The target is hydroxymethylglutaryl-CoA lyase from leotiomyceta.

Target sequence: MPRRPRENSRGGTKRRLAEREELNSSRDQARAYQTAGANRRHPYGGRILCACEMGATEQMASTAEILESVLTQPPAAPHGIAYNYLVPNIRGLDSLVKIFQAKGAQNPSGYPTPPASPSPEQSAGRNARVEVHSGNSTEVSLFAAATETFSQKNTNCSIAESLERCKPIMELAKQHNIRVRGYVSVALGCPYEGPDVDPHKVAEITATLLEMGCDEVSVADTTGMGTAPRTRKLLDTLKEAGILNEDLALHFHDTYGMALVNTVFGLEHGVRIFDSSVGGLGGCPYSKGATGNVATEDLLHLLHSLGCETGVDLPKMAEIGQWITAQLGRQNDSRAGKATLSRMKDA

Starting minibinder sequence: MRIRIRLKKGSPFADKKITKDDVEQAIGMVEKMARRTLPPEDREAALELLDELDERSPGMSAEEQRAAVLEILERVPMPEESKEDVKQQLGL

Computed backbone of the complex, before any changes:
């Protein structure tokens, strides 16, 4: 038998195959979100949230490939797709900007040509905005925790320090005309401090992020501990603090099955922007049997039954949810998605 | 995924009386999506027109109030396409 030089090759091949499978899984997830966004029939349709952290070497490589794919081969969409990237620090934003400058000059800022002195009639004629003409745009996300313990454990700093770290990121984003979305994590419950998170602290952090220049803030029930009474109390406290519903989004996790109930309370309060994930993807690593994010298909079924227009096709989203969960080797956690697919087979 | 919604006519949330705050919020949403705000004087004039809505609303049915909102929106100093976007936000 010839010598077996392949022990290194086998170990290297197995490692390369595992790395390729992980990359293919990330690519499939990004393609599912791109396909769902391209299914929009209205400018108010969904936006893709890419939960890629800029700052880890392996994660940056996958994020860079996704970003380059979006910049070079954007999906066709009548109103464009907004791609949102989590940026935990200034180096992550600088890396993102460098990729845009190298690969796609049109997308860090989109294509707004600010008029020097527009009249109201000229402004009306500009309803054909960058999203209509040029297609896609890019946003970045910043996050803050609503509790000190969560901030210390996740970012190794206090809430106040984490907000100070956001300021230079905001300045660089403003310099490049990049929209920034804020997130307030654990707003309705903290895994370390419990369910009684102070809604006034959430309001203070939310206002600070908006004052820094965030276009909107997503208030997140990261643990899924939120209940209807505590959601109402939080929303009332945000309103009393002067936070406008137009600047506010809600991000519910379904860990305890309350996300749709809490959504109805958000709708009643006047909130019109809600986060979700196809097939219920994502979530807390400590949550078993239930996903973190509310499934997009479940949210769509609720919203459509309440007479809301979303610009998102539930049957097509259900097909995507089935496909992506199969690609990832995970269960489809959407009840409405699975029920929709079952009815489509019977038709 | 971020889901932005609008209310259809007949939604449980759209059949409520449309308040000054609802119209102001819809204007703000349209301004944010267009990345363009009304000039300060035009926004002030719009708010004064919305005060007329609050003065007229007591005693109106929901149908009468929707007609009043449409009439007031026609006088708001904003582009016609923006007025259509506001109407869509309100389910009109």
């Amino acid at each position: 038998m010839p010598r077996r030089p392949r022990e290194n090759s086998r170990g290297g091949t197995k490692r390369r195959l595992a790395e390729r499978e992980e990359l293919n899984s990330s690519r499939d997830q990004a393609r599912a979100y791109q396909t769902a966004g391209a299914n929009r029939r209205h400018p108010y349709g969904g936006r893709i949230l890419c939960a890629c952290e800029m700052g880890a070497t392996e994660q940056m490589a996958s994020t860079a490939e996704i970003l380059e794919s979006v910049l070079t081969q954007p999906p066709a969409a009548p109103h464009g797709i907004a791609y949102n990237y989590l940026v935990p620090n200034i180096r992550g934003l600088d890396s993102l900007v460098k990729i845009f400058q190298a690969k796609g000059a049109q997308n860090p800022s989109g294509y707004p040509t600010p008029p020097a002195s527009p009249s109201p009639e000229q402004s009306a004629g500009r309803n054909a905005r960058v999203e209509v003409h040029s297609g896609n745009s890019t946003e970045v996300s910043l996050f803050a925790a609503a509790t000190e313990t969560f901030s210390q454990k996740n970012t190794n700093c206090s809430i106040a320090e984490s907000l100070e770290r956001c300021k230079p990121i905001m300045e660089l984003a403003k310099q490049h005309n990049i929209r920034v979305r804020g997130y307030v994590s654990v707003a309705l419950g903290c895994p370390y401090e419990g369910p009684d998170v102070d809604p006034h602290k959430v309001a203070e952090i939310t206002a600070t992020l908006l004052e820094m220049g965030c276009d909107e803030v997503s208030v997140a029930d990261t643990t899924g501990m939120g209940t209807a009474p505590r959601t109402r109390k939080l929303l009332d406290t945000l309103k009393e603090a002067g936070i406008l519903n137009e600047d506010l989004a809600l991000h519910f996790h379904d860990t305890y099955g309350m996300a749709l109930v809490n959504t109805v309370f958000g709708l009643e309060h006047g909130v019109r922007i809600f986060d979700s994930s196809v097939g219920g993807l994502g979530g807390c690593p400590y949550s078993k049997g239930a996903t973190g994010n509310v499934a997009t298909e479940d949210l769509l079924h609720l919203l459509h039954s309440l007479g809301c227009e979303t610009g998102v096709d539930l049957p097509k989203m259900a097909e995507i949810g089935q496909w992506i969960t199969a690609q990832l080797g995970r269960q489809n956690d959407s009840r409405a998605g699975k029920a929709t697919l079952s009815r489509m087979k019977d038709a | 995924m971020r889901i932005r919604i609008r209310l259809k006519k007949g939604s449980p949330f759209a059949d409520k009386k449309i308040t000054k705050d609802d119209v102001e919020q819809a204007i703000g949403m349209v301004e944010k999506m267009a990345r363009r705000t009304l000039p300060p004087e035009d926004r002030e004039a719009a708010l004064e027109l919305l005060d007329e809505l609050d003065e007229r609303s007591p005693g109106m049915s929901a149908e009468e109030q929707r007609a009043a909102v449409l009439e007031i929106l026609e006088r708001v100093p904003m582009p016609e396409e923006s007025k259509e976007d506001v109407k869509q936000q309100l389910g009109l």

All structures and outcomes here are computed by a predictive model, not measured in an assay.

Round 1 mutates the binder from S to W at position 11, in a loop, and D to S at position 85, in helix 4. Predicted binding is weaker, so the starting design remains the parent sequence. The model places neither design reliably on the target, leaving no contacts to explain the difference.

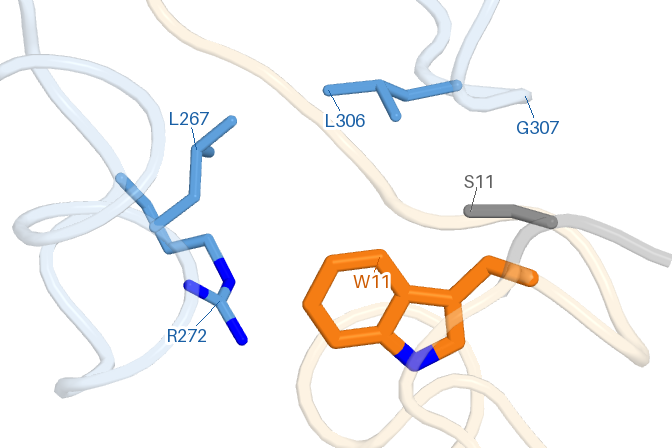
S to W at position 11, with the old side chain gray, the new one orange and target residues L267, R272, L306 and G307 blue. The close-ups each come from a single predicted structure, whose polar contacts are dashed; only those that persist from model to model count as bonds in the text.

Round 2 changes R to M at position 2 and R to E at position 4, both in strand 1. The variant is predicted to bind more weakly and is dropped. The strand loses positive charge, but with the binder's placement still uncertain, the cause is unclear.

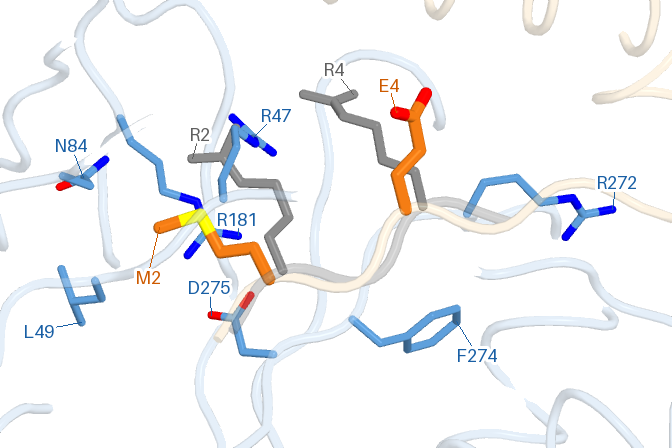
R to M at position 2 and R to E at position 4, with target R47, L49, R181 and F274.

Round 3 combines P to Y at position 12, in a loop, with D to N at position 42, in helix 2. The pair is predicted to boost binding and enters the parent sequence. The binder now takes a well-defined position, in which its Y12 hydrogen-bonds to target E268 and meets target L306 through packing and a backbone hydrogen bond. Binder N42 makes no lasting contact, so the tyrosine is the likelier contributor, although neither mutation is tested alone.

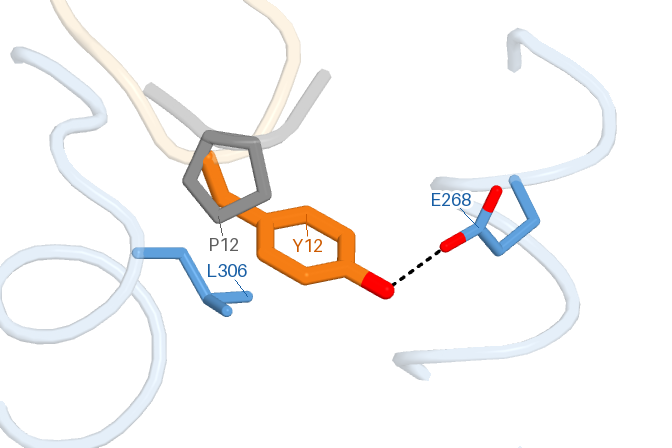
P to Y at position 12, with target E268 and L306.

Round 4 changes I to G at position 3, in strand 1, and K to R at position 32, in helix 1. Predicted binding is far weaker, and both are discarded. In the parent sequence, I3 pairs with the backbone of target F274 and rests against L299 and T310. Binder K32 forms a salt bridge with target D247 and hydrogen-bonds to the backbones of D215 and E246. The variant has no reliable placement, perhaps because glycine removes hydrophobic packing and loosens the strand, or because arginine fits the lysine's site poorly.

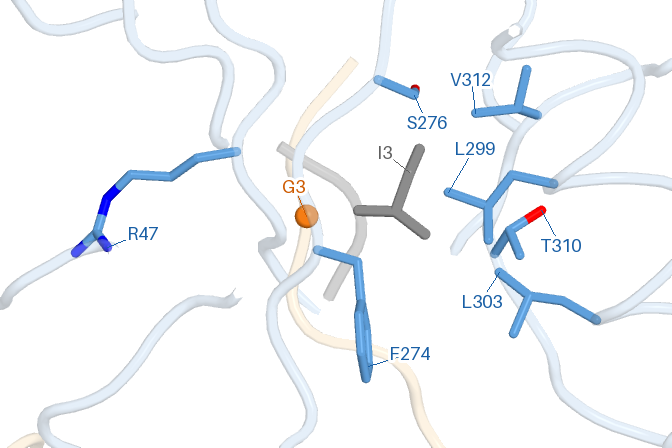
I to G at position 3, with target F274, L299 and T310.

Round 5 tries R to M at position 2 with R to F at position 4. By the model, this variant is much less likely to bind, and the parent sequence stands. Both binder arginines form salt bridges with target E216 and lie against I273, and binder R2 also pairs with target E139. Hydrophobic replacements cannot complement these acids, which may be why the complex becomes uncertain.

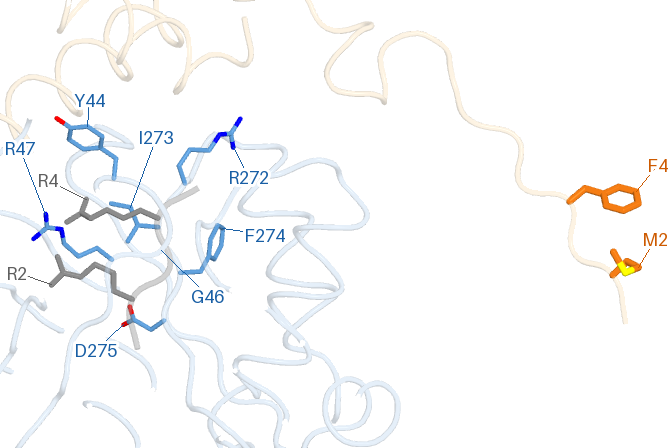
R to M at position 2 and R to F at position 4, overlaid on the parent structure with target Y44, R47 and I273.

Round 6 changes R to Y at position 6, in a loop. Predicted binding is essentially unchanged, so arginine stays. The backbone hydrogen bond to target E309 survives, and the ring adds packing against target Y44. Meanwhile binder R4 loses its salt bridge to target E216, so gain and loss may cancel.

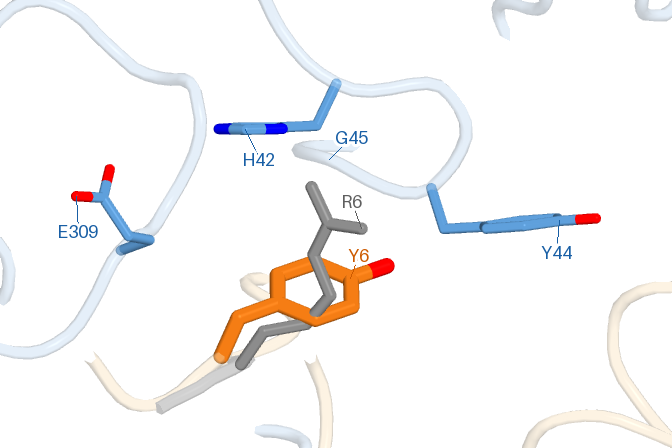
R to Y at position 6, with target H42, Y44 and E309.

Round 7 pairs R to F at position 2 with A to G at position 34, in helix 1. These mutations are predicted to diminish binding sharply and are not kept. Phenylalanine cannot reproduce the salt bridges to target E139 and E216, and the model no longer settles on a placement. Binder A34 has no stable target contact, but glycine could contribute by destabilizing its helix.

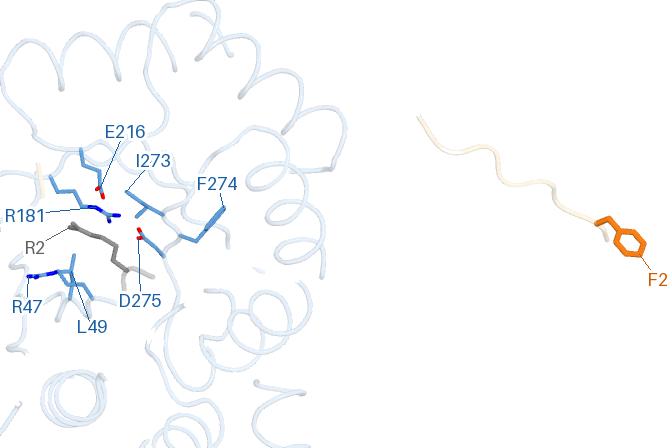
R to F at position 2, overlaid on the parent structure with target L49, R181, E216 and I273.

Round 8 introduces R to E at position 2 and, in a loop, F to M at position 13. The variant is predicted to bind more weakly and is set aside. Binder E2 gains a salt bridge with target R181 but brings negative charge close to E139 and E216, plausibly a poor exchange. Binder M13 keeps the phenylalanine's contact with target L267 and adds packing and a backbone hydrogen bond with L306, while binder Y12 loses its own backbone bond there. Either site could account for the decline.

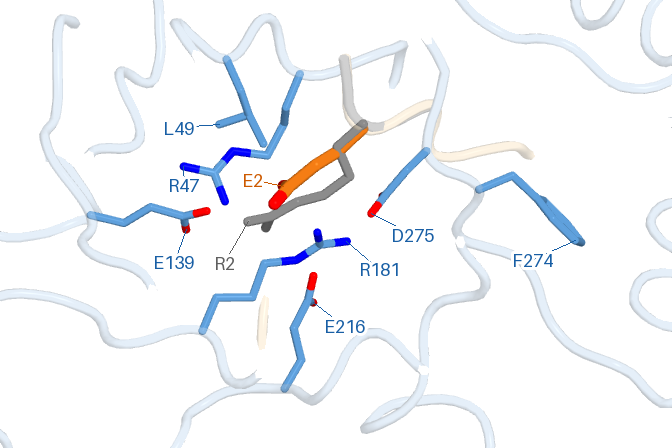
R to E at position 2, with target E139, R181 and E216.

Round 9 changes R to K at position 35, in helix 1. Predicted binding stays about level, and the parent sequence is retained. Lysine gives up packing against target R179 but still holds a positive charge beside it, suggesting that this packing matters little.

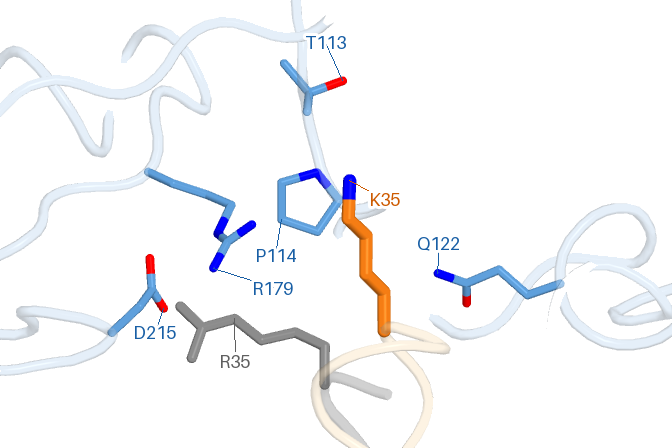
R to K at position 35, with target Q122, R179 and D215.

Round 10 combines S to I at position 11 with K to Y at position 32. Predicted binding is much weaker, so neither is adopted. In the parent sequence, S11 sits against target G307, where a branched side chain may be too bulky. Tyrosine also cannot replace the salt bridge from binder K32 to target D247. The variant's placement is too uncertain to separate these explanations.

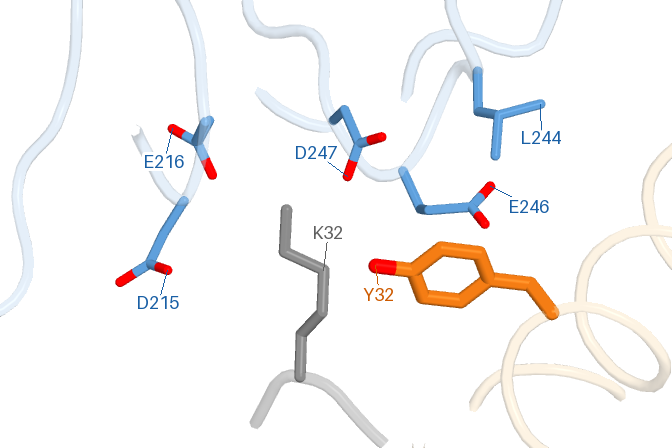
K to Y at position 32, overlaid on the parent structure with target D215, E246 and D247.

Round 11 changes K to R at position 16, in a loop, and Q to D at position 25, in helix 1. The model finds the variant far less likely to bind, and it is dropped. Binder K16 forms a salt bridge with target E268, while binder Q25 hydrogen-bonds to target N245 and the backbone of G270. A bulkier cation or a shorter, acidic side chain might disturb these links, but no dependable structure emerges to show which.

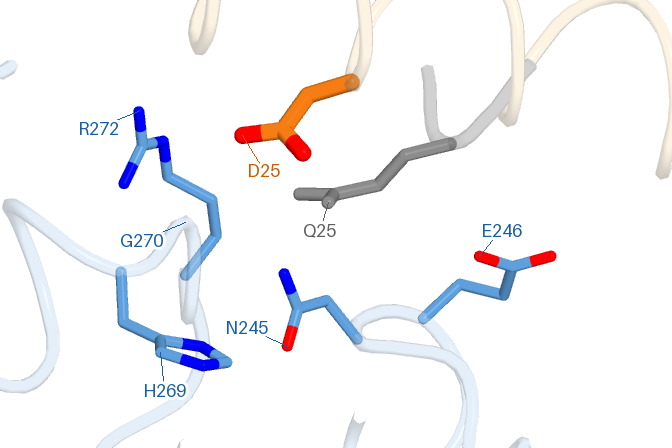
Q to D at position 25, overlaid on the parent structure with target N245, E246 and G270.

Round 12 mutates K to N at position 8, in a loop. This design is predicted to bind more tightly and becomes the parent sequence. Asparagine preserves the backbone pairing with target G307 and the packing against G307 and E309. It adds another hydrogen bond to the G307 backbone, suggesting that a short amide suits this target loop. Binder R2 also gains a backbone hydrogen bond with target R47, despite their like charges.

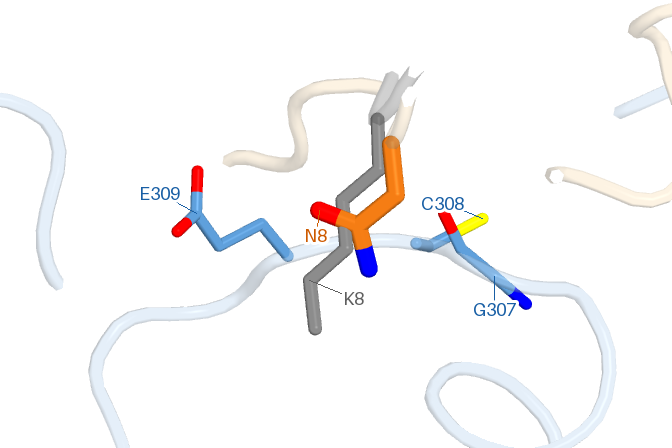
K to N at position 8, with target G307, C308 and E309.

Round 13 joins Q to D at position 25 with M to R at position 33, both in helix 1. Predicted binding is stronger, and both are carried forward. Binder D25 keeps the hydrogen bond to target N245 but loses the one to G270, and binder R33 lies against target Y44 as methionine does. Nearby, binder D21 gains a salt bridge with target K239, and binder M29 moves from target I273 to N245. The benefit may come from these adjustments along the helix. Aspartate is evidently tolerated here, which casts suspicion on binder R16 in round 11, though the backgrounds differ.

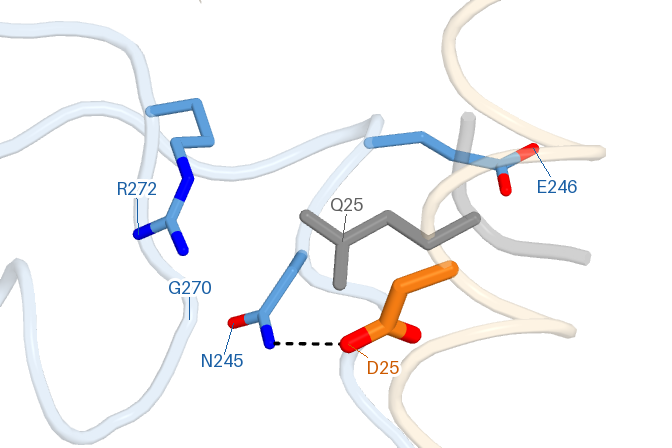
Q to D at position 25, with target N245, E246, G270 and R272.

Round 14 changes T to N at position 37, in helix 1, and G to L at position 91, in a loop. Together they are predicted to boost binding, and both join the parent sequence. Neither original residue has a steady target contact, whereas binder N37 rests against target A124 and binder L91 just grazes target R272. The binder also shifts: its D25 gains a hydrogen bond to the target N245 backbone, and its K32 reaches target L244. In exchange, binder N8 loses backbone pairing and packing with target G307, and binder D21 trades its salt bridge with target K239 for packing. No single contact clearly explains the gain.

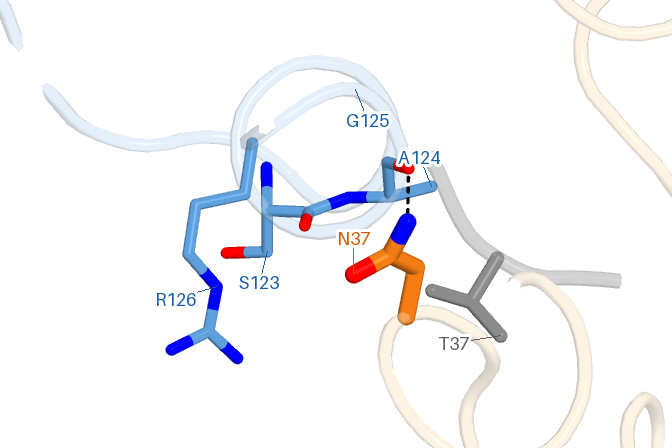
T to N at position 37, with target S123, A124, G125 and R126.

Round 15 tries I to A at position 5, just after strand 1, with N to S at position 37. The variant is predicted to bind far more weakly and is discarded. Binder I5 pairs with the backbone of target R272 and nestles among R272, F274, L303 and C308. Alanine would leave much of that space empty, a plausible reason why the binder loses its defined placement, although serine may also give up the contact with target A124.

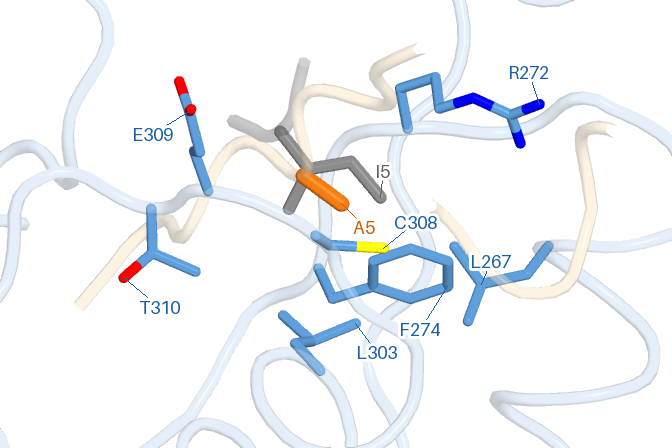
I to A at position 5, with target R272, F274, L303 and C308.

The best design is that of round 14, which has a confidently modelled interface and is predicted to bind far more tightly than the start. It carries the new residues N8, Y12, D25, R33, N37, N42 and L91.

Final sequence: MRIRIRLNKGSYFADKKITKDDVEDAIGMVEKRARRNLPPENREAALELLDELDERSPGMSAEEQRAAVLEILERVPMPEESKEDVKQQLLL

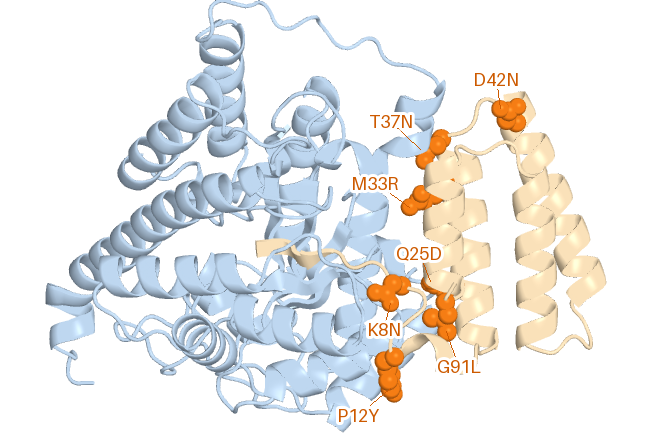
The final complex, with the target pale blue, the binder pale orange and side chains that differ from the start as orange spheres.

Against this target, the predictions favor a binder whose first residues pair with the backbone of target S276, F274 and R272, with bulky hydrophobic side chains at binder positions 1, 3 and 5. Between them, arginines at positions 2 and 4 meet the target's acidic E139 and E216. In the following loop, the model prefers asparagine at position 8 for target G307, the only gain isolated to one mutation, and appears to favor tyrosine at position 12 for target E268 and L306. Helix 1 supplies a hydrogen-bonding residue at position 25 for target N245, and positive charges at positions 32 and 33 for the acidic pair E246 and D247.

Tyrosine at binder position 6 and lysine at position 35 make little predicted difference. The predictions disfavor shrinking binder I3 or I5, making R2 or R4 hydrophobic or acidic, and replacing K32, and possibly also enlarging S11 or replacing K16. Each of these cautions rests on paired mutations and remains an inference.